The target is a carbohydrate-binding module family 52 protein from Pleosporales, possibly a single domain of it. The site considered here is made mostly of loops.

Target sequence: MKLLAILSALPFLAAAEDLVWCGNARYYPSKYTCFDGFLCPKTNGEVYLKCGTACYSTRTYYCDSNQQLQIYKPGPEPILYCGGQPYYPSKYACYDTNFLCPILNGSPTLRCDKACYNPNEYSCVNGKLSKPT

The binder is an antibody Fv that starts as: VH: DVQLQESGPSLVKPSQTLSLTCSVTGDSITYGYWSWIRKFPGNRLEYMGYVLNEDRTYYNPSLKSRISITRDTSKNQYYLDLNSVTTEDTATYYCANQYLDYWGQGTLVTVSA VL: DIVLTQSPATLSVTPGNSVSLSCRASQSVDFELHWYQQKSHESPRLLIKYASFLDSGIPSRFRGRGRGTRFRLSINSVETEDFGMYFCQQDHSDLITFGGGTKLEIK

Predicted complex (target, then binder):
């Protein structure tokens, strides 16, 4: 009797996601992204990036080369530089001062080692892509 | 690619309200700045104002309280209302995206008795 | 308001020759000066942003330069498709303003 009830409950327990360390905090990779010990949320599939001490939406803001959060203004898009490479902040995000990853349909991709990945489909742990459970 | 298209009446009588619609495809108006610009006879361009998220607005001081820019994100449209028009408001009216790199084709509005 | 003064008002040129258009700002706009082309019955087309960066798809015969209050748009070897109005625009201040335009026409 207990084994049949346990079998019915196992599907819900097996869906539990493992916690991962980010600095001194643990987090669910489906709910947050870790930026060198700093957590930014994933809200309704929108991935927030880190700029200075803030998390921001790439749909409304961009992070300048001084880690200052900037709001878009009417007028031509600003040109930023990532390791000497020019880019538009609506099309790319710059990681580690020199690594560009594209923003696709308003959704940022993140750096994992030498590649860019969709953080809604994968996580990056120790430089390796893994699929959240 | 973003596409914008103005629609509304081409003739408005003095003292009436000029009302225009901008229909946007290829991008969502939920975020960013959505602008109205007009070009007078004689080729002078005037930035009129914008609407952005949470329905915040900016208006050219020359238009003061005559102008209203609103939006309906469910229809992906935004609107221009210009009150108490005179013949000096005769112009081609454009809507434009946040970066001012995509403009509607423009609609000529004539203010005449 | 920042006033942008364009000169000359009209510029007549034979295709193949080069031209230069001027835009002067009433106060510094740093590099926040942009150039648009508008042909008859068309909407404005962004050409150059931040004084010197060509927008995507703009031919390299277009060049911009300047900083602060004085800006120039140059067209090397004008082609027949280049005739029309040219406007400068600033967004340094809270109110976007445009220059009065230069009409480029065939000589």

Binder residues are marked VH or VL, and unmarked residue numbers belong to the target. Numbering is sequential along each chain, not by an antibody scheme. All structures and outcomes here are computed, and none has been checked by experiment.

Trial 1 makes VL D91T in CDR-L3. The starting design cannot be placed reliably on the target, so the aspartate's contacts are unknown. Is the variant predicted to be a stronger binder?

Prediction: Yes, much stronger, and it becomes the current lead. The backbone of VL T91 hydrogen-bonds to K73. Since that bond uses the main chain, threonine probably helps indirectly, its small, uncharged side chain fitting where aspartate is costly to bury.

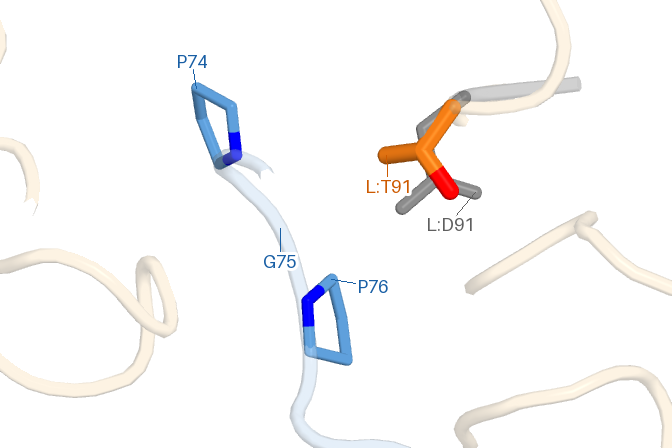
VL D91T beside P74, G75 and P76, with the old side chain gray, the new one orange and target residues blue. Here and below, any dashes link polar atoms that lie close in one sampled model; the text goes by what most predictions agree on, which may be fewer bonds.

Trial 2 makes VH Y50L, replacing a CDR-H2 tyrosine that rests against P74. Would the modelled variant bind better or worse than the current lead?

Prediction: Worse, so it is dropped. Leucine still meets P74, and VH Y47, VH L100 and VL Q89 gain contacts with that proline. However, VH Y33 loses its packing on K73 and P74, and VL E32 its salt bridge to K73. The aromatic ring may hold this neighbourhood in a better arrangement.

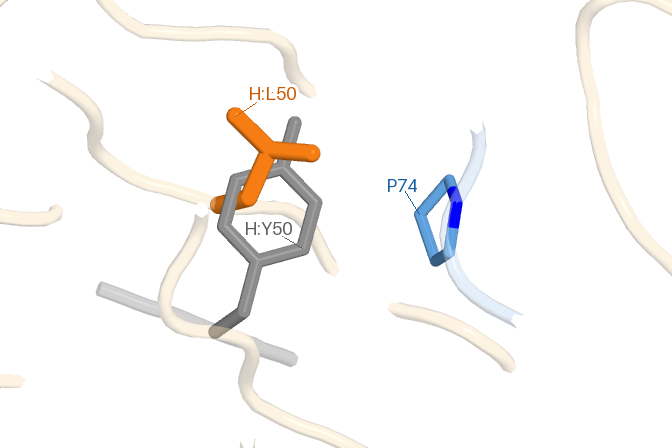
VH Y50L beside target P74.

In trial 3, VL T91F replaces the threonine whose backbone bonds to K73. Does it leave predicted binding intact?

Prediction: No, it severely impairs binding, and no reliable bound arrangement emerges. The phenyl ring is probably too bulky for this position, and threonine stays.

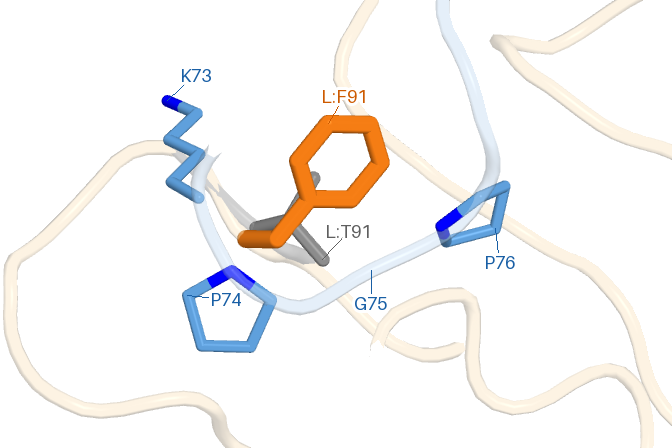
VL T91F overlaid on the earlier design's pose, with target K73, P74, G75 and P76.

Trial 4 makes VH Y31W in CDR-H1, where tyrosine lies against R59. How would you characterise its impact on the bound state?

Prediction: The bound state is essentially unaltered, and the current lead stays. Tryptophan also lies against R59, suggesting that either aromatic face suits the arginine.

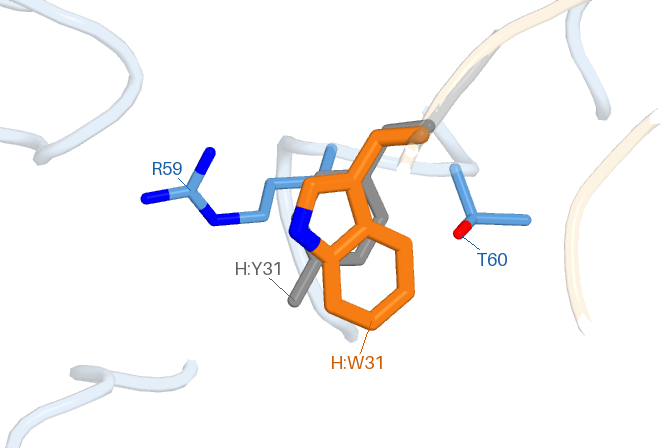
VH Y31W with target R59 and T60.

Trial 5 makes VH Q98P in CDR-H3, where glutamine shares a backbone-to-backbone hydrogen bond with G75. Is the variant expected to bind more strongly than the current lead?

Prediction: No, about equally, and it is not kept. The bond survives. Proline has no backbone NH, so this position presumably takes part through its carbonyl.

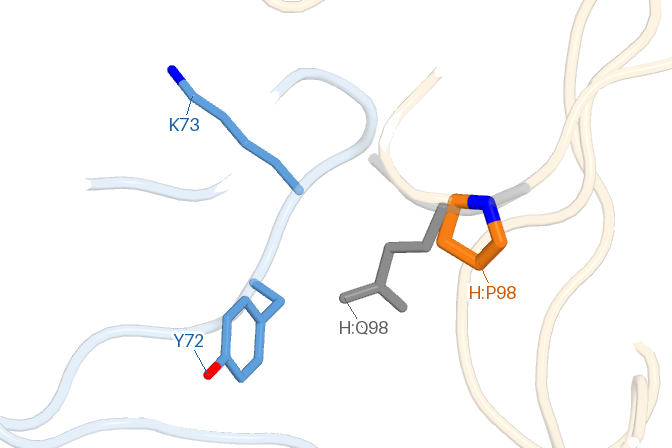
VH Q98P with target Y72 and K73.

In trial 6, VH Y50E replaces the tyrosine that contacts P74. Would you expect better or worse binding than with the current lead?

Prediction: Far worse, with no dependable placement on the target, so tyrosine remains. Glutamate likely loses the nonpolar contact that even leucine preserves, while bringing a charge that proline cannot balance.

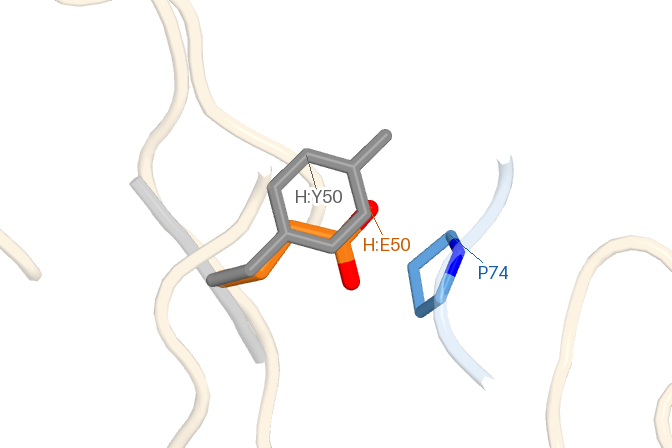
VH Y50E beside target P74.

Trial 7 makes VL F53Y in CDR-L2, where phenylalanine leans on I79. Does modelled binding remain intact?

Prediction: Yes, essentially untouched, and the current lead is unchanged. Tyrosine keeps the I79 contact and adds a hydrogen bond to Y81, on a target strand. That bond may only repay the cost of taking the hydroxyl out of water.

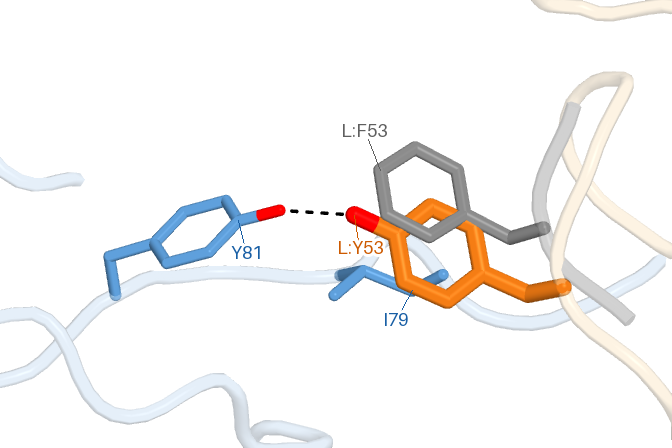
VL F53Y with target I79 and Y81.

Trial 8 makes VH Q98N, shortening the side chain of the residue whose backbone bonds to G75. What does this do to the bound state?

Prediction: It is destabilised, and glutamine stays. The bond to G75 persists, so the contacts do not explain the loss. Since proline is tolerated here, asparagine's own conformational preferences may matter more than its shorter reach.

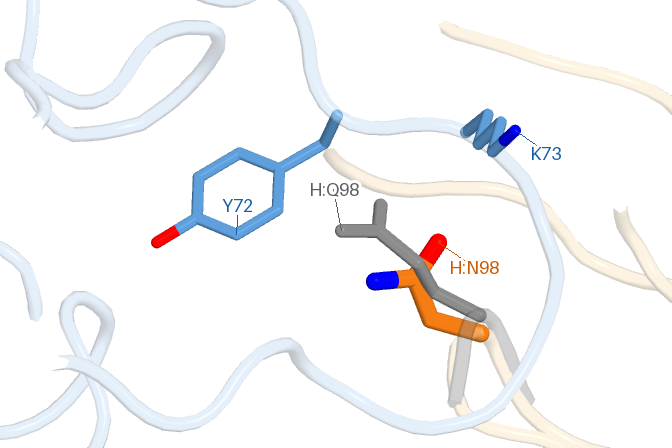
VH Q98N with target Y72 and K73.

Trial 9 makes VL H34F in CDR-L1, where histidine sits against P76. Is the variant predicted to be a stronger binder than the current lead?

Prediction: No, far weaker, and it is discarded. The complex can no longer be modelled with confidence. The space beside P76 may need histidine's smaller ring, its polarity, or both.

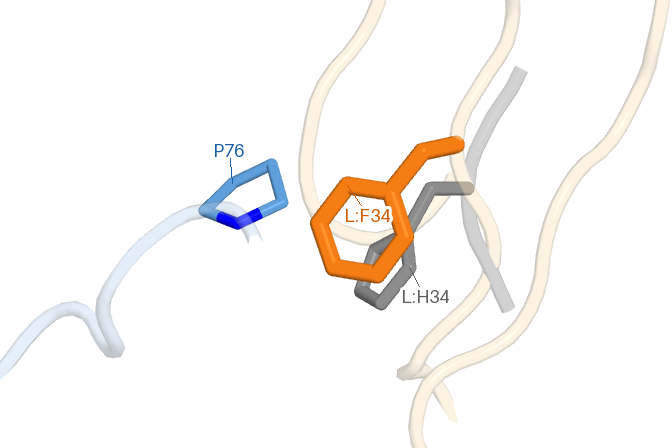
VL H34F beside target P76.

In trial 10, VL I96L replaces a CDR-L3 isoleucine that touches P74. Would the modelled variant bind better or worse than the current lead?

Prediction: Neither; it is about the same and is not adopted. Leucine also touches P74, suggesting that either branched, nonpolar side chain can fill this space.

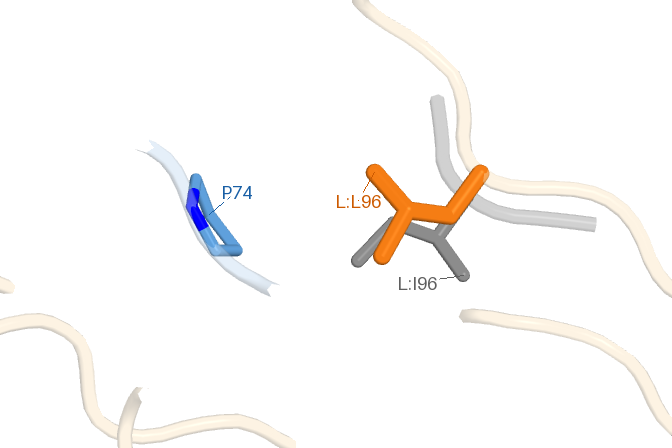
VL I96L beside target P74.

Trial 11 makes VH Y99N in CDR-H3, where tyrosine presses against Y72 and E77. Does it leave predicted binding intact?

Prediction: Yes, and it improves it, so the mutation joins the current lead. Asparagine only grazes G75, P76 and E77, so the contacts alone do not account for the gain. Perhaps the large ring crowds the target loop, and a small polar side chain sits more easily beside E77.

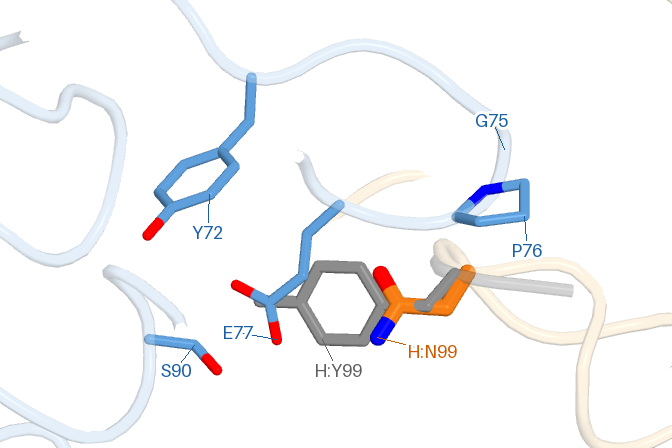
VH Y99N with target Y72, G75, P76, E77 and S90.

Trial 12 repeats VL F53Y, now alongside VH N99, again replacing the phenylalanine that contacts I79. How would you characterise its impact on the bound state?

Prediction: The bound state is about as stable as the current lead's, and phenylalanine stays. Tyrosine once more meets I79 and hydrogen-bonds to Y81, a partner that seems to serve the hydroxyl no better than water does.

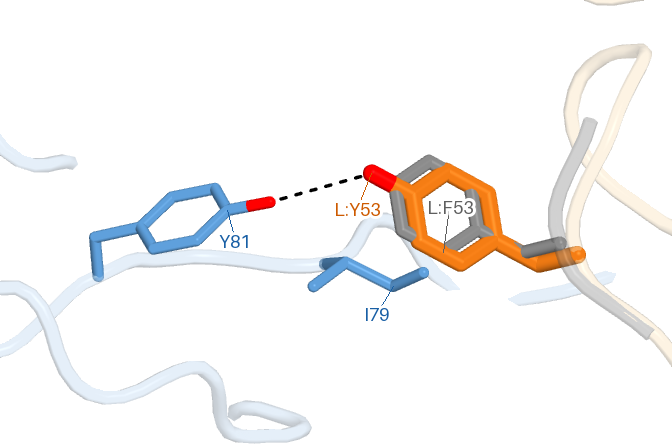
VL F53Y beside target I79 and Y81.

Trial 13 makes VL K49R in the framework, where lysine lies against P76 and Y88 and hydrogen-bonds to Y88. Is the variant expected to be a stronger binder than the current lead?

Prediction: Yes, stronger, and it becomes the current lead. Arginine still lies against P76 and Y88, also reaches I79, and trades the Y88 hydrogen bond for one to the backbone of E77. Nearby, VH N99 now packs against E77 and hydrogen-bonds to it, while VL Y50 loses its packing on P76. The longer side chain, with its flat, donor-rich tip, probably spans this stretch of loop better.

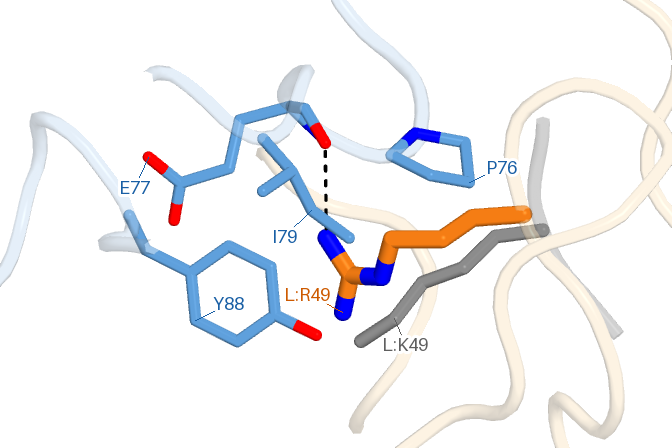
VL K49R with target P76, E77, I79 and Y88.

Trial 14 makes VH Y33R in CDR-H1, where tyrosine hydrogen-bonds to the backbone of Y72 and covers Y72, K73 and P74. Would you expect better or worse binding than with the current lead?

Prediction: Worse, so tyrosine stays. Arginine keeps both interactions with Y72 but leaves K73 and P74. The VL E32 salt bridge to K73 also goes, as does the packing of VH N99 on E77 and of VL R49 on I79. New contacts from VH Y31 to R59 and N105, and from VH Y47 to P74, do not compensate. A positive charge probably suits the surroundings of K73 less well than an aromatic ring.

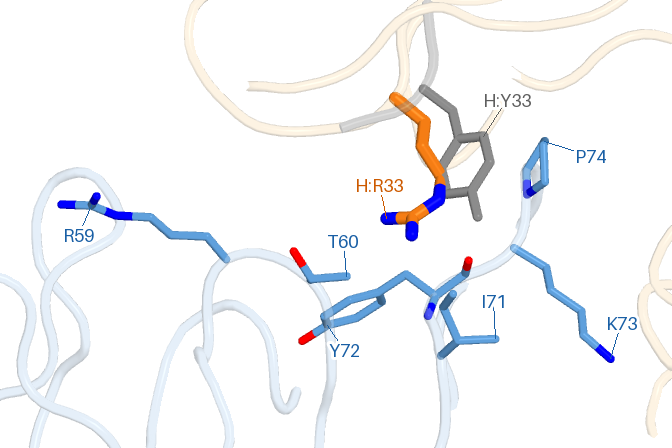
VH Y33R with target R59, T60, I71, Y72, K73 and P74.

The best design overall is VL D91T + VH Y99N + VL K49R. It is predicted to bind far better than the starting design, with a confidently modelled interface.

Final sequence: VH: DVQLQESGPSLVKPSQTLSLTCSVTGDSITYGYWSWIRKFPGNRLEYMGYVLNEDRTYYNPSLKSRISITRDTSKNQYYLDLNSVTTEDTATYYCANQNLDYWGQGTLVTVSA VL: DIVLTQSPATLSVTPGNSVSLSCRASQSVDFELHWYQQKSHESPRLLIRYASFLDSGIPSRFRGRGRGTRFRLSINSVETEDFGMYFCQQTHSDLITFGGGTKLEIK

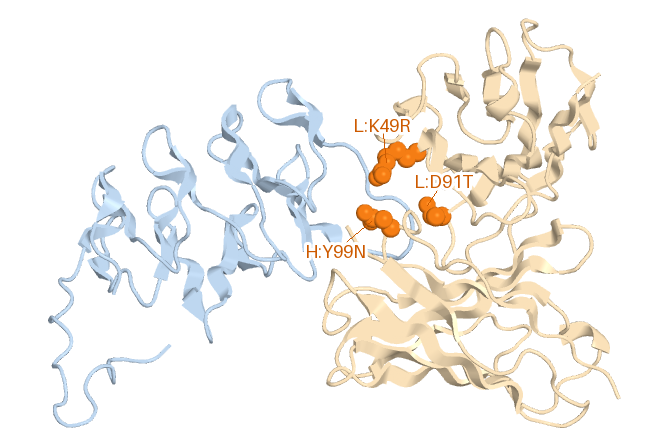
The final complex, with the target pale blue, the binder pale orange and side chains that differ from the start as orange spheres.

The predictions favour a binder that surrounds the target loop from Y72 to I79. On one side, tyrosines at VH 33 and VH 50 and a branched nonpolar residue at VL 96 enclose P74, while VL E32 and the backbone of a small, neutral VL T91 hold K73. The backbone of VH Q98 bonds to G75. Further along, histidine at VL 34 meets P76, and arginine at VL 49, tyrosine at VL 50 and a compact asparagine at VH 99 engage the stretch around E77. At VH 31 and VL 53, either aromatic residue tried serves about equally well.

The predictions disfavour aspartate or a bulky ring at VL 91, phenylalanine at VL 34, asparagine at VH 98, and replacing the tyrosines around P74, above all with glutamate at VH 50.